How can an antibody grip a surface where acidic and amide side chains, which are costly to pull out of water, lie among small hydrophobic patches? That is the problem posed by this largely helical site on the divalent-cation tolerance protein CutA.

Target: MTEACVIFTTCGSEETALTIAAALVDQGVAACVNILPGLKSYYYYMGGTHLDEEVMLMIKSTKDRFEDVSQVITELHTYEVPEILMFPVEAASPAFLDWVRQSIAKPEYP

Starting antibody Fv: VH: QVQLQESGPGLVKPSQTLSLTCSFSGFDSKIKVYGVGWIRQPSGKGLEWLAHITSFGRKSYNPSLKSRLTISKDTSKNQVSLKITSVTAADTAVYFCARLNLYTMAEDSWGQGTLVTVSS VL: DIQMTQSTSSLSASVGDRVTITCRASQSVEQFLNWYQQKPGKAVKLLIYWTSKLQSGVPSRFSGSGSGTDYTLTISSLQQEDFATYFCQQGLLHPYTFGQGTKLEIK

Computed backbone of the complex, before any changes:
Amino acid sequence: MTEACVIFTTCGSEETALTIAAALVDQGVAACVNILPGLKSYYYYMGGTHLDEEVMLMIKSTKDRFEDVSQVITELHTYEVPEILMFPVEAASPAFLDWVRQSIAKPEYP
Amino acid sequence: QVQLQESGPGLVKPSQTLSLTCSFSGFDSKIKVYGVGWIRQPSGKGLEWLAHITSFGRKSYNPSLKSRLTISKDTSKNQVSLKITSVTAADTAVYFCARLNLYTMAEDSWGQGTLVTVSS
Amino acid sequence: DIQMTQSTSSLSASVGDRVTITCRASQSVEQFLNWYQQKPGKAVKLLIYWTSKLQSGVPSRFSGSGSGTDYTLTISSLQQEDFATYFCQQGLLHPYTFGQGTKLEIK
């Protein structure tokens, strides 16, 4: 396993997705955020089935920044309980890992 | 009550380093959704964003000035500093510090500004 | 860099007038468009963020609209205290660029 991870969250709109993406990158808690429009979400809720259009965010970061990424998502998300799923990266090219590492700001805790 | 105040030398000679300090209160530099940045305004001209530093430590610079700029913060004192090396008359301006709100990507609170003149 | 253009550098108006100030970006700024007010000797004040969202404490006579590259600030009934210089700014990509300003003067 590498230090890298991919984090997924879904949004109801491109507006929310871009706001979250910009905040994650500008804060330095994510190296890159892919915004994938055109997601169809089929699910069961409140006694029935639903089909919605959503936007998926694919967030590249390091595992030790998951809590920071989650905090930004939770503070900006329109859903009360947003989906936030982390997948560890088993392997990646060394150049990509170096880029992710260099793109993430080091936390400044006293 | 959010307040920011700039401190600077007033007068700097060409080729020297300009050092500015922003002291702020009413928000903690550890608050994860804010940054502190610098904007300048030459006399009778528009505003130019220079740099900001966020709570997670991201330092961001205007690419046209990047080689001459250094931003840093002291979280124990709620201060952010900017250095500009090798100054010329083109660096004469009013310098503002401002709080960047990372939810809005807007500078939602500004200092009064401090004039810095670069002159022999 | 994204260039922000305010085609009018100075605008004369009277108290009570409806005033519109325009801003054009060299490429889409995806609604990340802010408006600021500057008065001599005063700190710059954020009025509008994200195109149309009113900053806390800003009077409701201020409003913003637009999309893509074309944005506007509107003052529905001009007050004495509104005579100032107004700047737009894009907040999408570094460097965060400003328009050159529109000075609103008493007629």
């Amino acid at each position: 396993m590498t230090e890298a991870c991919v984090i997924f969250t879904t949004c109801g709109s491109e507006e929310t997705a871009l706001t979250i993406a910009a905040a994650l990158v500008d804060q330095g808690v994510a190296a890159c955020v892919n915004i994938l429009p055109g997601l169809k979400s089929y699910y069961y809720y409140m006694g029935g089935t639903h089909l919605d259009e959503e936007v998926m965010l694919m967030i590249k970061s390091t595992k030790d920044r998951f809590e920071d990424v989650s905090q930004v998502i939770t503070e900006l998300h329109t859903y009360e309980v947003p989906e936030i799923l982390m997948f560890p990266v088993e392997a990646a090219s060394p150049a990509f890992l170096d880029w992710v590492r260099q793109s993430i700001a080091k936390p400044e805790y006293p | 009550q959010v307040q920011l105040q700039e401190s600077g030398p007033g007068l700097v000679k060409p080729s020297q380093t300009l050092s500015l300090t922003c002291s702020f209160s009413g928000f903690d530099s550890k608050i994860k959704v804010y940054g502190v940045g610098w904007i300048r305004q030459p006399s009778g001209k528009g505003l130019e964003w220079l740099a900001h530093i966020t709570s997670f430590g991201r330092k961001s610079y205007n690419p046209s000035l990047k080689s001459r700029l250094t931003i840093s913060k002291d979280t124990s004192k709620n201060q952010v500093s900017l250095k500009i090396t090798s100054v010329t008359a083109a660096d004469t301006a009013v310098y503002f510090c401002a709080r960047l709100n990372l939810y809005t990507m807007a500078e939602d609170s500004w200092g009064q500004g401090t004039l810095v003149t670069v002159s022999s | 860099d994204i260039q922000m253009t305010q085609s009018t550098s100075s605008l004369s108006a009277s108290v009570g007038d409806r005033v519109t100030i325009t801003c054009r970006a060299s490429q889409s700024v995806e609604q990340f468009l802010n408006w600021y007010q500057q008065k001599p000797g005063k700190a710059v004040k954020l009025l509008i963020y994200w195109t149309s969202k009113l900053q806390s404490g800003v009077p409701s006579r201020f409003s913003g609209s637009g999309s893509g590259t074309d944005y506007t600030l509107t003052i529905s009934s001009l007050q004495q205290e509104d005579f100032a210089t107004y700047f737009c700014q894009q907040g999408l990509l570094h460097p965060y660029t400003f328009g050159q300003g529109t000075k609103l003067e008493i007629k």

All structures and binding effects here come from computation rather than experiment. Numbering is sequential along each chain. Antibody residues are marked heavy or light, and all others belong to the target.

## Mutant 1

What does heavy V33T, in CDR-H1, do to the starting design?

Result: The predicted effect is positive, and this becomes the running best. Heavy Val33 only grazes Gln27 and Glu75, and threonine makes no steady contact. A hydroxyl may suit these polar surroundings better.

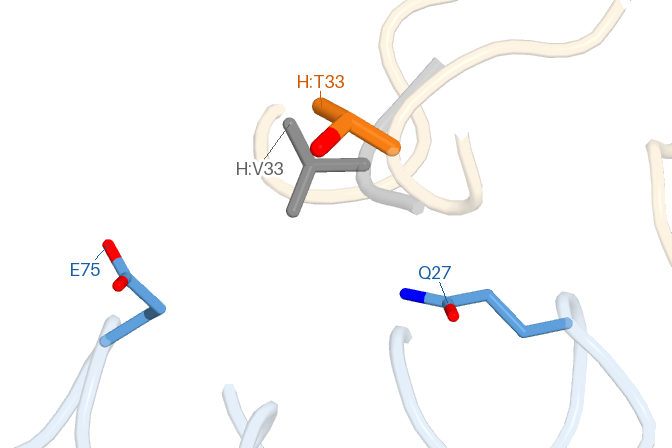
Heavy V33T near Gln27 and Glu75, with the old side chain gray, the new one orange and target residues blue. These views use one predicted model apiece and draw its polar contacts as dashes; only those that persist from model to model count as bonds in the text.

## Mutant 2

How does heavy Y103W, in CDR-H3, compare with the running best?

Result: Its predicted effect is negative, so tyrosine stays. Both rings rest against Glu75 and Leu76, so the larger indole adds bulk without finding a new partner.

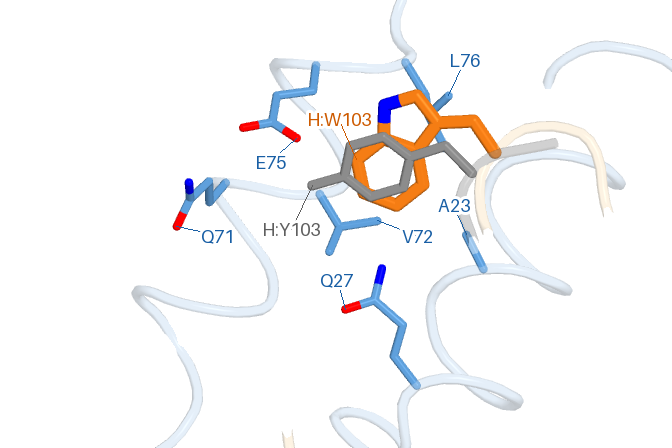
Heavy Y103W beside Glu75 and Leu76.

## Mutant 3

What follows from heavy F56N/Y103R?

Result: A strongly negative effect is predicted, and neither change is kept. Heavy Phe56, in CDR-H2, covers Gln27, Val29 and Asp68, while heavy Tyr103 meets Glu75 and Leu76. The mutant cannot be placed reliably on the target. Lost aromatic packing at either position could be responsible.

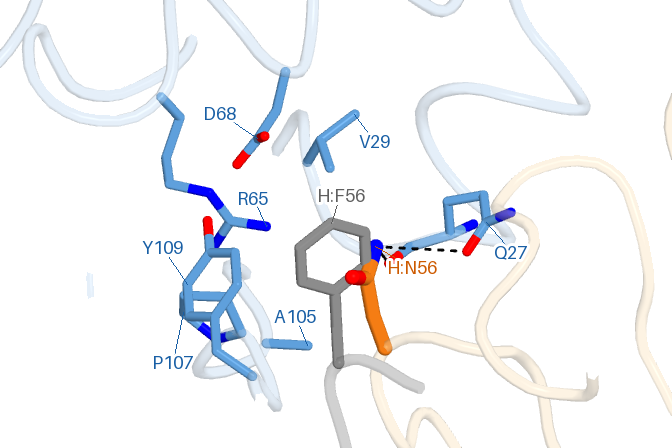
Heavy F56N with Gln27, Val29 and Asp68.

## Mutant 4

How does heavy R58N/light H94N fare?

Result: The predicted effect is strongly negative, and the pair is dropped. Heavy Arg58 (CDR-H2) hydrogen-bonds to the backbone of Val25 and Ser103, and light His94 (CDR-L3) to Asp26. The shorter asparagines might not reach these partners, but there is no dependable model of the complex to check.

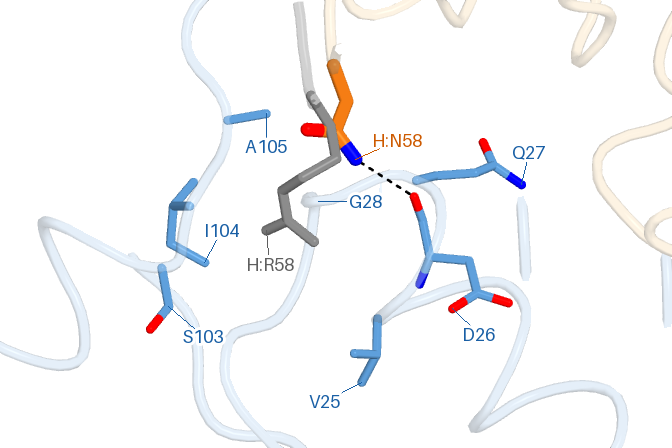
Heavy R58N with Val25, Gly28 and Ser103.

## Mutant 5

What happens with heavy Y103K?

Result: The predicted effect is strongly positive, and lysine joins the running best. It keeps tyrosine's contact with Leu76 but leaves Glu75, which now hydrogen-bonds to the backbone of heavy Lys32 and heavy Thr33. Heavy Thr33 also reaches Val72, while heavy Met105 loses Asp26 and light Phe32 loses Ala22. A slim, positive side chain may let CDR-H1 settle against this acidic patch, as tyrosine and tryptophan apparently do not.

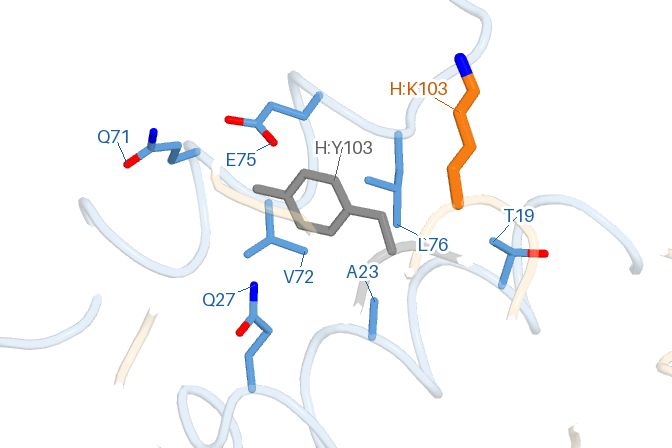
Heavy Y103K with Val72, Glu75 and Leu76.

## Mutant 6

What is the effect of heavy T54L/F56S, in CDR-H2?

Result: It is predicted to be strongly negative, and both changes are discarded. Heavy Thr54 touches Asp26 and hydrogen-bonds to Gln27, while heavy Phe56 spans Gln27, Val29, Asp68 and Val72. No trustworthy bound arrangement emerges, plausibly because a hydroxyl and a ring disappear together.

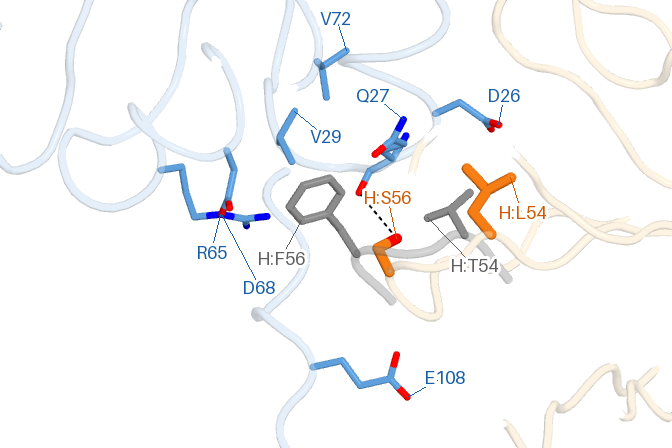
Heavy T54L/F56S with Asp26, Gln27, Val29 and Asp68.

## Mutant 7

Where does heavy S29K/G35A/R58N rank?

Result: With a positive predicted effect, all three changes carry forward. Heavy positions 29 and 35, in CDR-H1, make no steady contact before or after. Heavy Asn58 trades arginine's hydrogen bond to the Ser103 backbone for one to the Asp26 backbone and lies against Gln27, Gly28 and Ala105. Heavy Leu102 gains Ala23. Asparagine thus fits here, despite mutant 4, though it cannot take sole credit.

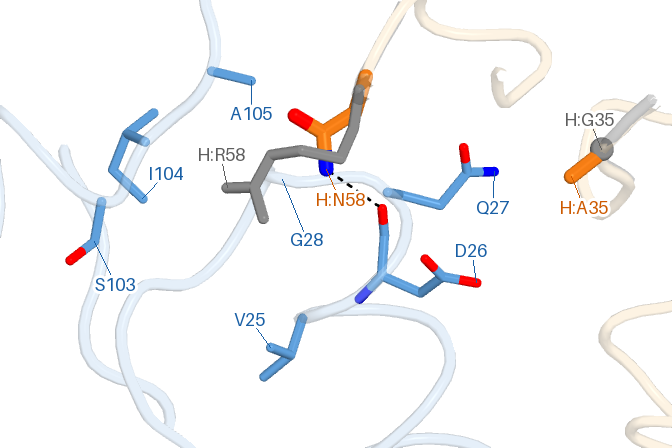
Heavy G35A/R58N with Asp26, Ser103 and Ala105.

## Mutant 8

What does heavy S55T/N58R do?

Result: The predicted effect is negative, so the running best stands. Heavy Thr55 retains serine's hydrogen bond to Gln27. Heavy Arg58 bonds to the backbone of Ser103 instead of Asp26, and light Lys53 loses a salt bridge to Glu15. The altered bonding hints that arginine is the costlier change.

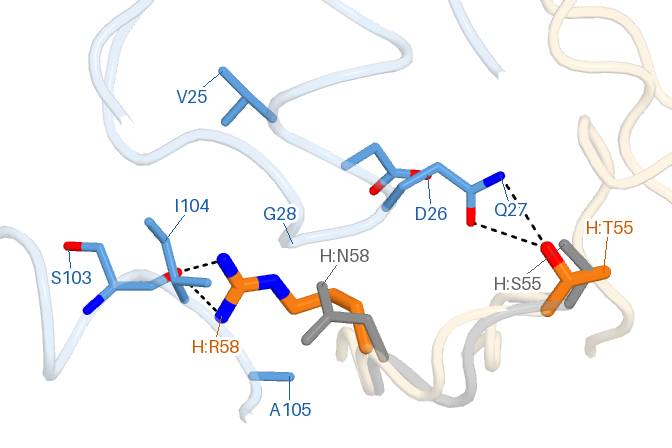
Heavy S55T/N58R with Asp26, Gln27 and Ser103.

## Mutant 9

How does heavy E107F/light T51I, in CDR-H3 and CDR-L2, compare?

Result: A positive effect is predicted, and both are kept. Neither position steadily touches the target before or after. Elsewhere, hydrogen bonds form from the heavy Phe56 backbone to Gln27 and from light Gln31 to the Glu15 backbone. Heavy Leu102 shifts from Ala23 to Asp26, and light Trp50 leaves Glu15. The benefit seems indirect, perhaps from reshaped loops or less negative charge facing an acidic target.

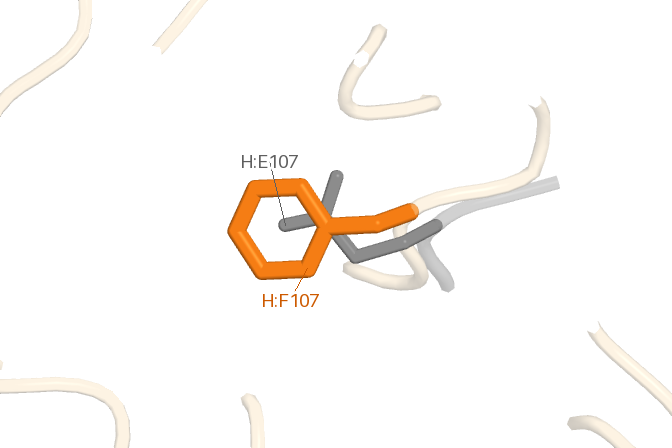
Heavy E107F, with no target residue near enough to draw.

## Mutant 10

What comes of heavy L102W/M105W, in CDR-H3?

Result: The predicted effect is strongly negative, and neither stays. Heavy Trp102 keeps leucine's contacts with Asp26 and Gln27 and adds Ala23 and Leu76. Heavy Trp105 keeps Ala22 and adds Ala23. These gains do not explain the outcome, though two indoles may crowd the helix.

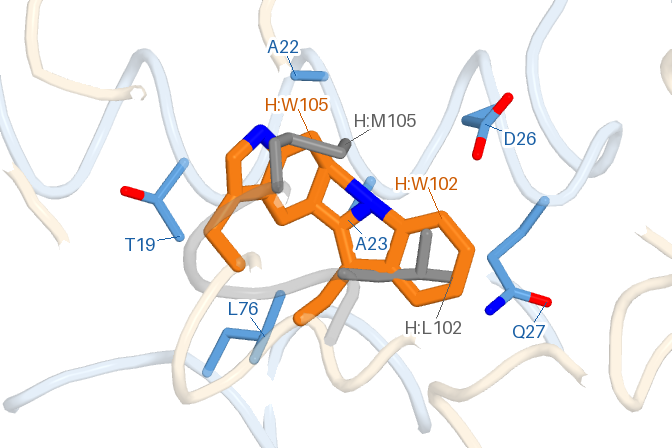
Heavy L102W/M105W with Ala22, Ala23, Asp26 and Leu76.

## Mutant 11

How does heavy F56G fare?

Result: Its predicted effect is negative, so phenylalanine remains. Glycine gives up the packing against Val29, Asp68 and Val72 and merely brushes Gln27, which loses hydrogen bonds from this position and heavy Ser55. The ring probably both covers the patch and steadies the loop.

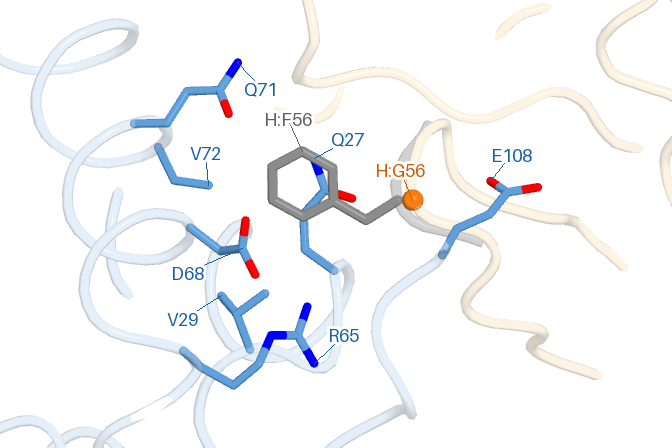
Heavy F56G with Gln27, Val29, Asp68 and Val72.

## Mutant 12

What happens with heavy N58K/light E30Y/light Q31F?

Result: The set has a negative predicted effect and is dropped. Heavy Lys58 lacks asparagine's bond to the Asp26 backbone. In CDR-L1, light Tyr30 still meets Leu18, while light Phe31 packs against Glu15 and Leu18 but forfeits hydrogen bonds to Thr19 and the Glu15 backbone. Packing apparently fails to repay the lost bonds.

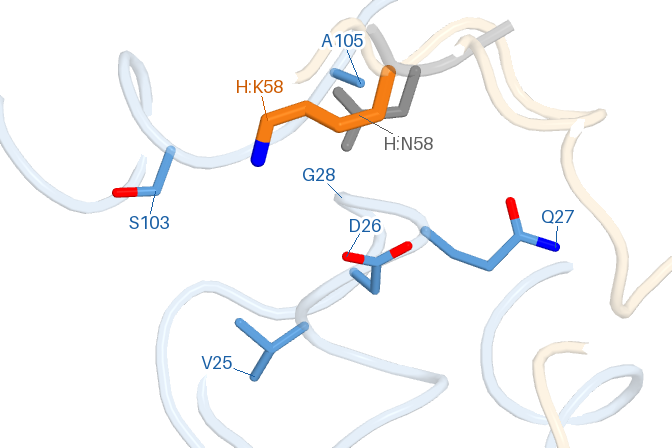
Heavy N58K with Asp26, Gln27, Gly28 and Ala105.

## Mutant 13

What does light H94V do?

Result: The predicted effect is roughly neutral, and histidine stays. Valine loses the hydrogen bond to Asp26 and makes no steady contact. That bond seems dispensable, perhaps because Asp26 has other partners.

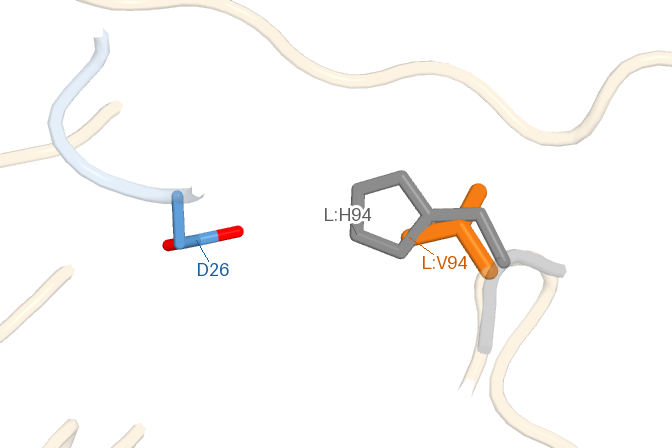
Light H94V beside Asp26.

## Mutant 14

Where does heavy L102Q/light Q31F rank?

Result: A negative effect is predicted, leaving the running best unchanged. Heavy Gln102 hydrogen-bonds to Asp26 and Gln27, where leucine only packs, but light Tyr96 loses its bond to Asp26. Light Phe31 again sacrifices glutamine's hydrogen bonds. Either change could carry the cost.

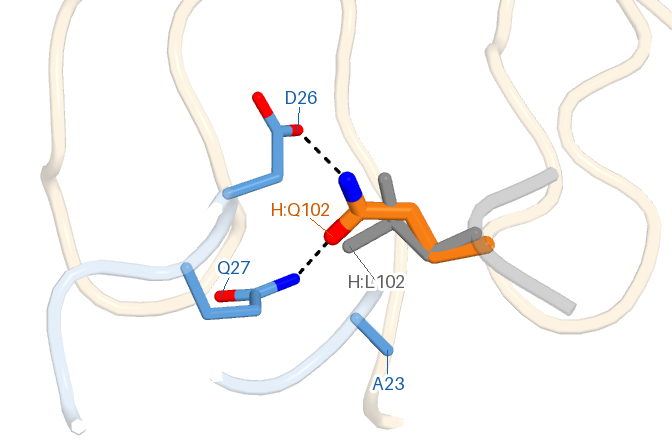
Heavy L102Q with Ala23, Asp26 and Gln27.

## Mutant 15

What follows from heavy S55T/light Y96F?

Result: The predicted effect is about neutral, and neither is adopted. Heavy Thr55 preserves the bond to Gln27, while light Phe96, in CDR-L3, lacks the hydroxyl that bonds to Asp26. Threonine's apparent tolerance here further implicates arginine in mutant 8.

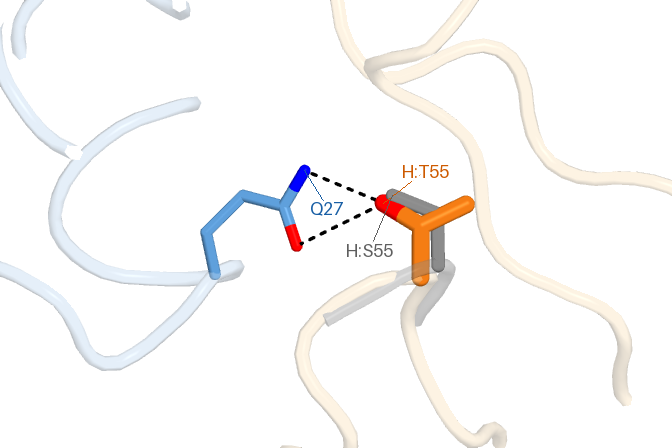
Heavy S55T beside Gln27.

## Mutant 16

How does heavy L102V/light E30I/light H94R compare?

Result: The predicted effect is negative, and none is kept. Heavy Val102 touches Ala23 in place of Asp26, light Ile30 still meets Leu18, and light Arg94 loses histidine's bond to Asp26. Heavy Ser55 and heavy Phe56 also lose their bonds to Gln27, which may matter more.

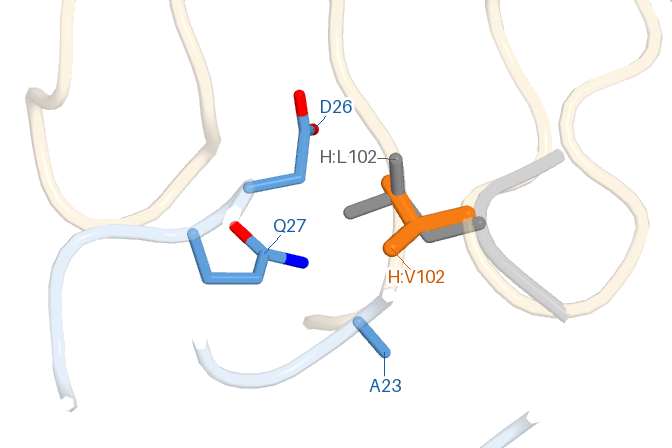
Heavy L102V with Ala23, Asp26 and Gln27.

## What the target wants

The overall best is mutant 9, carrying heavy S29K/V33T/G35A/R58N/Y103K/E107F and light T51I. Their combined predicted effect is strongly positive, and the interface is modelled with confidence.

Final design: VH: QVQLQESGPGLVKPSQTLSLTCSFSGFDKKIKTYAVGWIRQPSGKGLEWLAHITSFGNKSYNPSLKSRLTISKDTSKNQVSLKITSVTAADTAVYFCARLNLKTMAFDSWGQGTLVTVSS VL: DIQMTQSTSSLSASVGDRVTITCRASQSVEQFLNWYQQKPGKAVKLLIYWISKLQSGVPSRFSGSGSGTDYTLTISSLQQEDFATYFCQQGLLHPYTFGQGTKLEIK

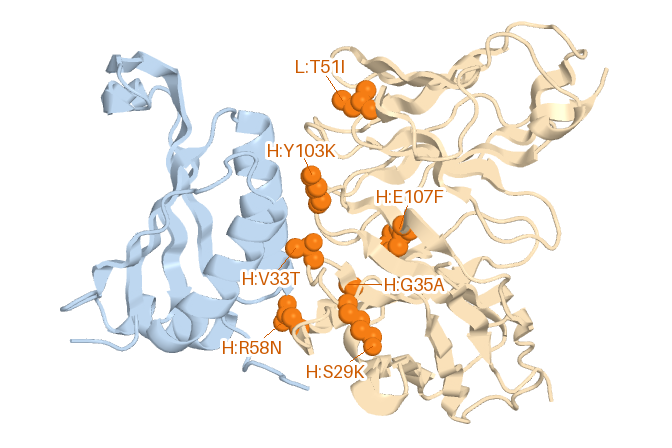
The final complex, with the target pale blue, the antibody pale orange and side chains that differ from the start as orange spheres.

The predictions favor an interface centered on Asp26 and Gln27, with an aromatic ring at heavy 56, small hydroxyl side chains at heavy 54 and 55, and probably asparagine at heavy 58. Near Glu75 and Leu76, they favor threonine at heavy 33 and lysine over a ring at heavy 103. Medium-sized hydrophobic residues at heavy 102 and 105 and a hydrogen-bonding glutamine at light 31 also appear preferred, although that evidence comes from combined changes.

They disfavor removing the heavy Phe56 ring, placing tryptophans at both heavy 102 and 105, and loosening the CDR-H2 bonds to Gln27. The bond to Asp26 from either light His94 or light Tyr96 can go at little predicted cost.